Mutating an antibody Fv against a bacterial nuclear transport factor 2 family protein

The surface that this Fv covers is made of parts of two helices, the loop that follows one of them, and the neighbouring strands. The target is a bacterial protein of the nuclear transport factor 2 family, or possibly one domain of it. All structures and binding outcomes here come from computational prediction, and none is measured.

Target sequence: MSKIEDDAACRDLAIRALRALDERDYDHVAASFDSDGIWERGGVELTGPAAVKGALEKRPPDLETRHITSNMTVDFTSNDLATVRYNLLAYAQTATQAYHLHAIFDATDQVLRDGECWRFSRRSVVASFATLG

Starting Fv: VH: DVQLQESGPSLVKPSQTLSLTCSVTGDSVTSRLWSWIRKFPGNRLEYMGFVDLSGDGYYNPSLKSRISITRDTSKNQYYLDLNSVTTEDTATYYCANHSLTYWGQGTLVTVSA VL: DIVLTQSPATLSVTPGNSVSLSCRASQSILKFLHWYQQKSHESPRLLIKYASTLVSGIPSRFSGSGSGTDFTLSINSVETEDFGMYFCQQGWDPLRTFGGGTKLEIK

This is the structural model for those sequences.
Amino acid sequence: MSKIEDDAACRDLAIRALRALDERDYDHVAASFDSDGIWERGGVELTGPAAVKGALEKRPPDLETRHITSNMTVDFTSNDLATVRYNLLAYAQTATQAYHLHAIFDATDQVLRDGECWRFSRRSVVASFATLG
Amino acid sequence: DVQLQESGPSLVKPSQTLSLTCSVTGDSVTSRLWSWIRKFPGNRLEYMGFVDLSGDGYYNPSLKSRISITRDTSKNQYYLDLNSVTTEDTATYYCANHSLTYWGQGTLVTVSA
Amino acid sequence: DIVLTQSPATLSVTPGNSVSLSCRASQSILKFLHWYQQKSHESPRLLIKYASTLVSGIPSRFSGSGSGTDFTLSINSVETEDFGMYFCQQGWDPLRTFGGGTKLEIK
């Protein structure tokens, strides 16, 4: 695989996992992780795909989200390891709250090669702005 | 390249505590989740538990409160303590990372009076 | 607890023939099923990860398939070095579990 193909695959992994999240395809989200993969958010670490899916199934049924990525870069530390960084604009709507920008995050995904595909070894988000501040 | 080596007694009397050490080289014990597994004489594997990135232990329910898995960051080691052993605890004990891709050589522990 | 049931318990084969080993999970684990080989006096060796991904350095005669609850390890044209124990292991829950094993032996 060329470096261009690997770069595209790492970006695609991050983007498709976020689309799956917005579509409530939590099996896809969980399957995007390594067995030991960690999703860190708000000071809580979810270890492994079962924990990821379980946490996502607790999302309110009326919550609608759109996660928009921008300023995405991919840095390879080896042929099998990369870091994907991007700004993540999280828009939300509920039955009682009109569509709004919920947060902007600095997102960092550590990804590893698994044969012909890539998986998250770690996903982390840090809020860039407070929407209420 | 991560390497794991088990050490400890090969013979333990019933009712005593079995204590094993895993020495980790090529990686920090704080950078991964680490496991203990055992193989019984009938070739059955049992996953015993792991220690997480914070140093908290998580255990197979079948071992109940008899098991403790801990680590020492200064020695780059992690440990198995299994209390109140019986002859049914006779097995080959392995240390491994949580994804079970790196394994120690295994150490046979016999529980006998 | 996620229970993995392997069958058959013992499989006798003449070298050169092909075999399939079964692993069934008590609940869906998606593709988080891994296969190990263990020969006498050795530590387990990972063969297949995520149901179907062949580990680097493992011969291509090994392959895996399945998703959800039903999984298969296939060995095309068994060689004498392949005899030993085979275990499936679930990577879905952080507390891992193993199947009961299949012994592959010479017929």
């Amino acid at each position: 695989m060329s470096k261009i193909e690997d770069d595209a695959a790492c970006r695609d992994l991050a983007i498709r996992a976020l689309r799956a999240l917005d579509e409530r395809d939590y099996d896809h989200v969980a399957a995007s992780f390594d067995s030991d993969g960690i999703w860190e958010r708000g000071g809580v670490e979810l270890t492994g795909p079962a924990a990821v899916k379980g946490a996502l199934e607790k999302r309110p049924p009326d919550l609608e989200t759109r996660h928009i990525t921008s300023n995405m870069t991919v840095d390879f530390t080896s042929n099998d390891l990369a870091t994907v960084r991007y700004n993540l604009l999280a828009y939300a709507q509920t039955a009682t709250q009109a569509y709004h920008l919920h947060a902007i995050f600095d997102a960092t995904d550590q990804v590893l090669r698994d044969g012909e595909c890539w998986r998250f070894s770690r996903r982390s988000v840090v809020a860039s702005f407070a929407t209420l501040g | 390249d991560v390497q794991l080596q088990e050490s400890g007694p090969s013979l333990v009397k019933p009712s005593q505590t079995l204590s094993l050490t895993c020495s980790v080289t090529g990686d920090s014990v704080t950078s991964r989740l680490w496991s203990w597994i055992r193989k019984f004489p009938g070739n059955r594997l049992e996953y015993m538990g792991f220690v997480d990135l914070s140093g908290d232990g998580y255990y197979n329910p079948s071992l109940k409160s008899r098991i403790s898995i801990t680590r020492d960051t200064s020695k780059n080691q992690y440990y198995l303590d299994l209390n109140s052993v019986t002859t049914e605890d006779t097995a080959t004990y392995y240390c491994a990372n949580h994804s079970l891709t790196y394994w120690g050589q295994g150490t046979l522990v016999t529980v006998s009076a | 607890d996620i229970v993995l049931t392997q069958s058959p318990a013992t499989l006798s084969v003449t070298p050169g023939n092909s075999v399939s080993l079964s692993c069934r999970a008590s609940q869906s684990i998606l593709k988080f099923l891994h296969w190990y080989q263990q020969k006498s006096h050795e530590s387990p060796r990972l063969l297949i990860k995520y149901a179907s991904t062949l580990v680097s350095g493992i011969p291509s005669r090994f392959s895996g398939s399945g998703s959800g609850t039903d999984f298969t390890l296939s060995i095309n044209s068994v060689e004498t070095e392949d005899f030993g124990m085979y275990f499936c292991q679930q990577g879905w829950d952080p507390l891992r579990t193993f199947g009961g094993g299949t012994k592959l032996e010479i017929k």

Heavy and light chain residues carry the prefixes H: and L:, and target residues carry none. Numbering is sequential along each chain and follows no antibody scheme. Each candidate is compared with the parent sequence, meaning the best design up to that point.

The target's helices contribute D27, A30, A31, P49, A50 and K53, the loop contributes D34, S35 and D36, and the strands contribute D114 and R119. In the starting model, CDR-L1 and CDR-L3 lie over the helices, CDR-L2 reaches the strands, and CDR-H3 joins the light chain around the loop.

1. The first candidate carries L:R96Y, and its predicted binding is far weaker than that of the parent sequence. L:R96, in CDR-L3, forms a salt bridge with D36. With tyrosine there, the Fv has no reliable modelled position on the target, so new contacts cannot be read. Tyrosine can donate a hydrogen bond but has no positive charge, which suggests that D36 needs a charged partner.

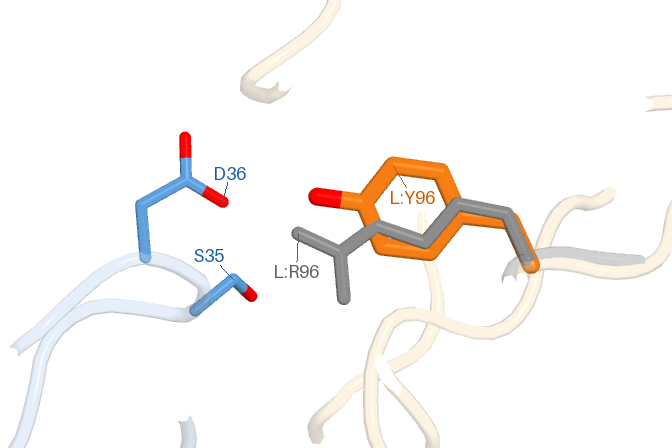
L:R96Y laid onto the parent pose beside S35 and D36, with the old side chain in gray, the new one in orange and target residues in blue. Each close-up shows one of several predicted models, with close polar atoms joined by dashes; the discussion ignores those that don't recur across predictions.

2. Carrying L:K49R and L:G91Y, the Fv is expected to attach much less firmly. In the parent, the framework residue L:K49 makes a salt bridge with D114, and the backbone of L:G91 in CDR-L3 hydrogen bonds to S35. The candidate's placement is uncertain. Arginine keeps the charge, while tyrosine puts a rigid ring where there was no side chain. Crowding near S35 is plausible, but the two mutations cannot be separated.

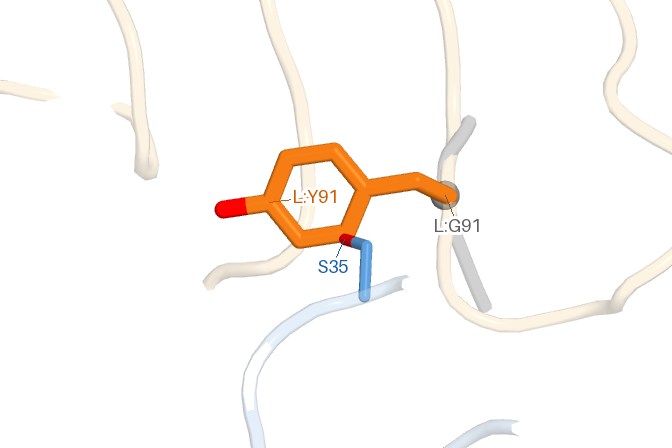
L:G91Y laid onto the parent pose, next to S35.

3. Against the parent sequence, L:H34N with L:Y50I likely loses on binding by a wide margin. L:H34, in CDR-L1, hydrogen bonds to S35. L:Y50, in CDR-L2, hydrogen bonds to D34 and the S35 backbone while resting against D34, D114 and R119. No dependable binding geometry emerges for the pair. Asparagine is shorter than histidine and isoleucine has no polar group, so either could leave the loop short of partners.

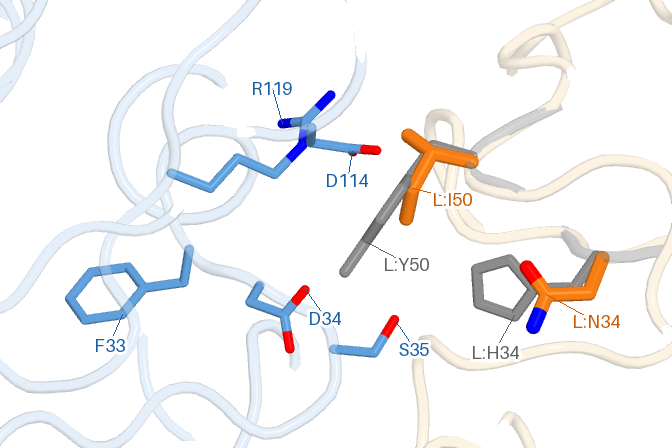
L:Y50I and L:H34N, with F33, D34, S35, D114 and R119.

4. The short version for L:F32Y is that binding is likely worse. L:F32, in CDR-L1, sits against A30, A31, S35 and P49, a largely nonpolar patch of small residues. The tyrosine version cannot be placed with confidence. The only addition is a hydroxyl, which may lack either room or a hydrogen bonding partner here.

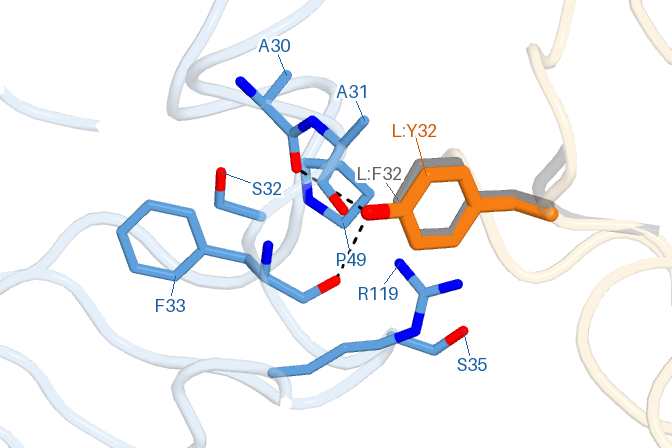
L:F32Y among target residues including A30, A31, S35 and P49.

5. The computed effect of H:H98F on binding is strongly negative. H:H98, in CDR-H3, lies against D36 and hydrogen bonds to it. Phenylalanine leaves the arrangement of the complex unresolved. It keeps a flat ring but lacks the ring nitrogens, so the likely cost is covering a carboxylate without offering it a hydrogen bond.

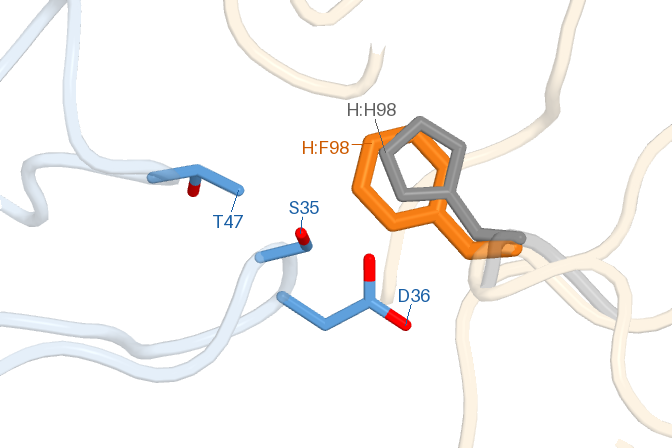
H:H98F laid onto the parent pose, near S35, D36 and T47.

6. The next candidate carries L:Y50L, and its modelled binding is far weaker than the parent's. The tyrosine's contacts with D34, S35, D114 and R119 give way to a complex with no trustworthy orientation. Here the position changes alone. Leucine, like isoleucine, is hydrophobic but has neither a ring nor a hydroxyl, suggesting that this polar site needs more than nonpolar bulk.

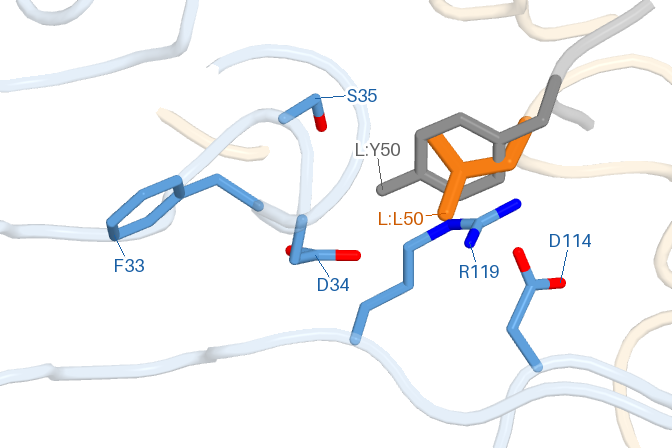
L:Y50L, with F33, D34, S35, D114 and R119.

7. With L:T53I and L:G91R, the Fv is predicted to hold the target less firmly. L:T53, in CDR-L2, rests against D114, whereas isoleucine only grazes D114, G115 and R119. L:R91 replaces the glycine's backbone bond with close contact and a hydrogen bond to S35, plus a salt bridge to D36. However, H:H98 no longer lies against D36, the backbone of H:S99 loses its hydrogen bond to D36, and L:H34 loses its bond to S35. The arginine may displace existing partners of the loop, although the isoleucine could also account for the decline.

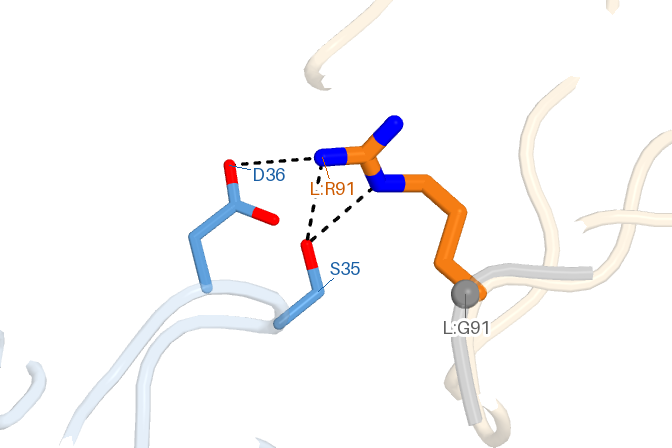
L:G91R beside S35 and D36.

8. Set against the parent sequence, L:F32L likely loses heavily on binding. The ring's fit against A30, A31, S35 and P49 is replaced by no clear binding mode. Leucine is nonpolar too, but branched and smaller. Together with the milder loss from tyrosine, this suggests that the patch suits a flat aromatic ring without a polar tip.

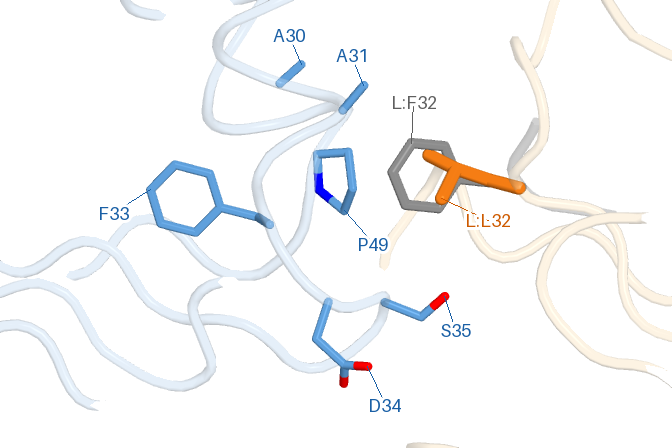
L:F32L among target residues including A30, A31, S35 and P49.

9. For L:G91E, the short version is likely much worse binding. Glycine meets S35 through its backbone, and the glutamate candidate has no well-defined position on the target. S35 is flanked by D34 and D36, so repulsion of the added negative charge is a reasonable inference.

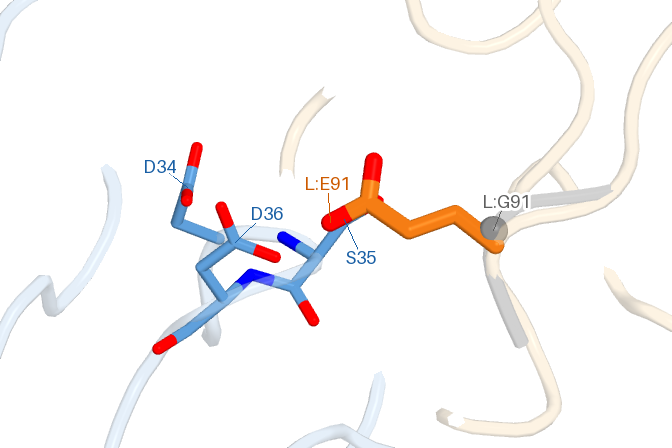
L:G91E laid onto the parent pose, near D34, S35 and D36.

10. The predicted effect of L:Y50I with L:G91N is strongly negative. The mutations remove the tyrosine that bonds to D34 and S35 and add a small amide beside S35, and the resulting complex is too uncertain to interpret. Every candidate lacking L:Y50 has fared badly, so that loss may be enough, and little can be concluded about asparagine. The parent sequence is still the starting design.

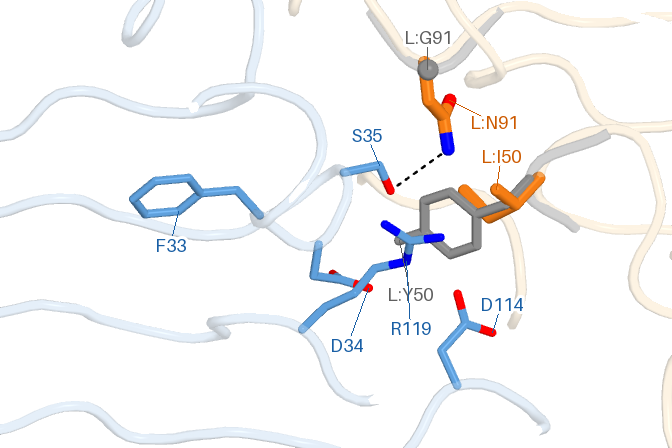
L:Y50I and L:G91N, with F33, D34, S35, D114 and R119.

11. The candidate with L:K31L has stronger predicted binding than the parent sequence. L:K31, in CDR-L1, makes no consistent contact with the target, while leucine brushes A31 and R119. Such light contact explains the gain only in part. Leucine may offer a nonpolar surface to A31 while removing a positive charge near R119. This mutation is carried forward.

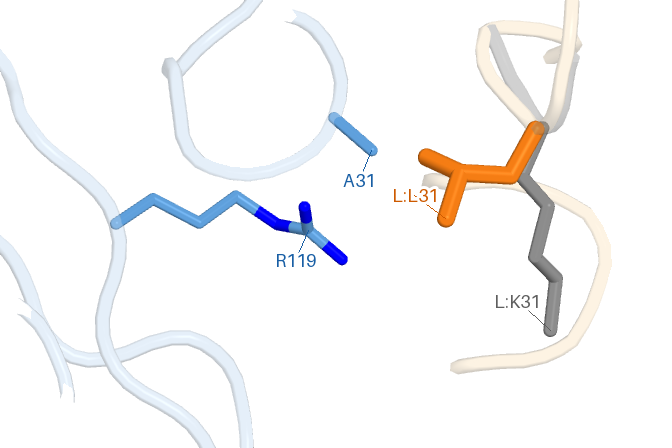
L:K31L beside A31 and R119.

12. Carrying L:R96Y, the new parent is expected to attach far less firmly. Again the arginine that pairs with D36 is removed, and again the Fv cannot be reliably located on the target. The same result in both backgrounds supports the importance of that salt bridge, and L:R96 stays.

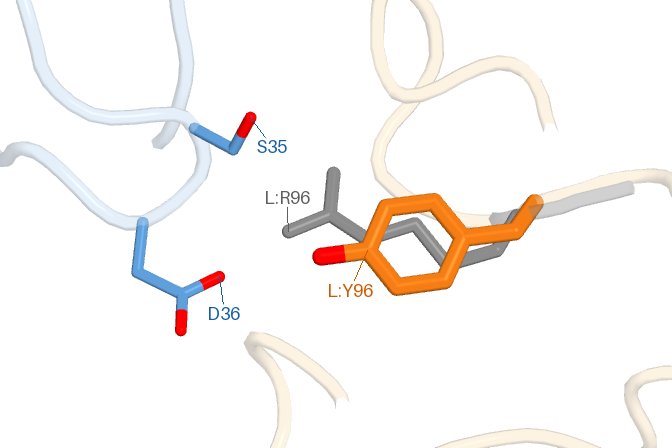
L:R96Y laid onto the parent pose, beside S35 and D36.

13. Against the parent sequence, L:G91Q likely wins on binding. In place of the glycine's backbone bond, glutamine lies against S35 and hydrogen bonds to it. Elsewhere, L:H34 loses its bond to S35, L:W92 loses its backbone bond with A50, and L:F32 loses a contact with F33, so the contacts alone do not explain the gain. Glutamine is about the size of glutamate, which points to charge as the problem with L:G91E, although the parents differ. L:Q91 joins L:L31 in the parent sequence.

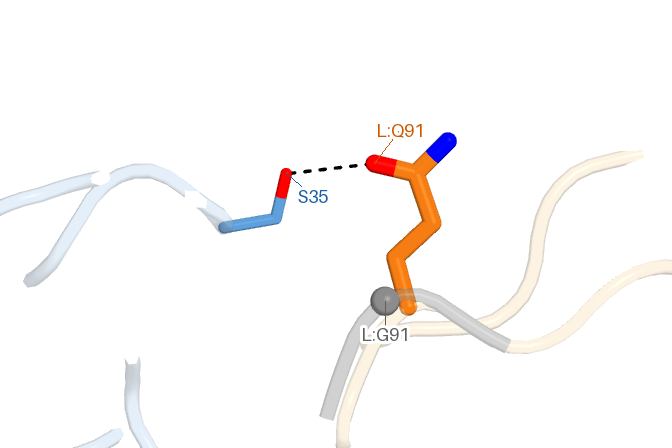
L:G91Q next to S35.

14. In short, L:K49N with L:Q91S means likely better binding. L:K49 lies against D114 and forms a salt bridge with it, whereas asparagine makes only a glancing contact. Serine gives up the glutamine's hydrogen bond and just skims S35 and P49. Meanwhile, L:T53 gains a hydrogen bond to D114 and L:R96 gains one to S35. The shorter side chains may let these neighbours settle closer to the target, but neither mutation can be credited alone. Both are kept.

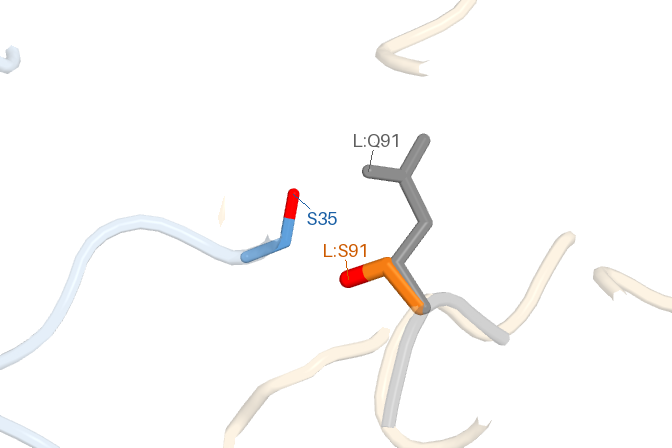
L:Q91S next to S35.

The best design overall is this last candidate, which differs from the start by L:K31L, L:K49N and L:G91S. Its predicted binding is far better than that of the starting Fv, and its interface is modelled with confidence.

Final Fv: VH: DVQLQESGPSLVKPSQTLSLTCSVTGDSVTSRLWSWIRKFPGNRLEYMGFVDLSGDGYYNPSLKSRISITRDTSKNQYYLDLNSVTTEDTATYYCANHSLTYWGQGTLVTVSA VL: DIVLTQSPATLSVTPGNSVSLSCRASQSILLFLHWYQQKSHESPRLLINYASTLVSGIPSRFSGSGSGTDFTLSINSVETEDFGMYFCQQSWDPLRTFGGGTKLEIK

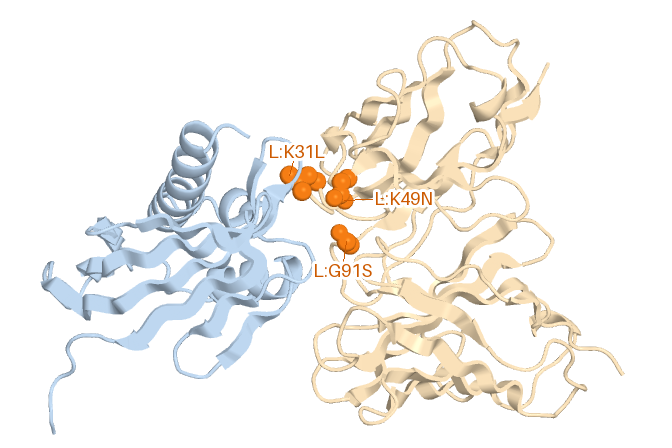
The whole final complex, with the target in pale blue, the Fv in pale orange and the side chains that differ from the start as orange spheres.

The predictions favor a binder that surrounds the D34, S35 and D36 loop with polar partners. That means arginine at L:96 for the D36 salt bridge and an S35 hydrogen bond, histidine at H:98 for D36, and tyrosine at L:50 to bond with D34 and the S35 backbone while covering D114 and R119.

Over the helices, they favor nonpolar side chains: phenylalanine at L:32 against A30, A31, S35 and P49, and leucine at L:31 against A31 and R119. L:W92 covers A30, P49, A50 and K53, and L:L30 meets D27, although neither is varied here. Position L:91 accepts a neutral polar residue, either glutamine or, alongside L:N49, serine. In that last combination, L:T53 hydrogen bonds to D114 and the salt bridge from L:49 is dispensable.

The predictions argue against removing the charge at L:96, aliphatic residues at L:50, phenylalanine at H:98, tyrosine or leucine at L:32, and an acidic residue at L:91. Tyrosine and arginine at L:91 also warrant caution, though each appears only with a second mutation.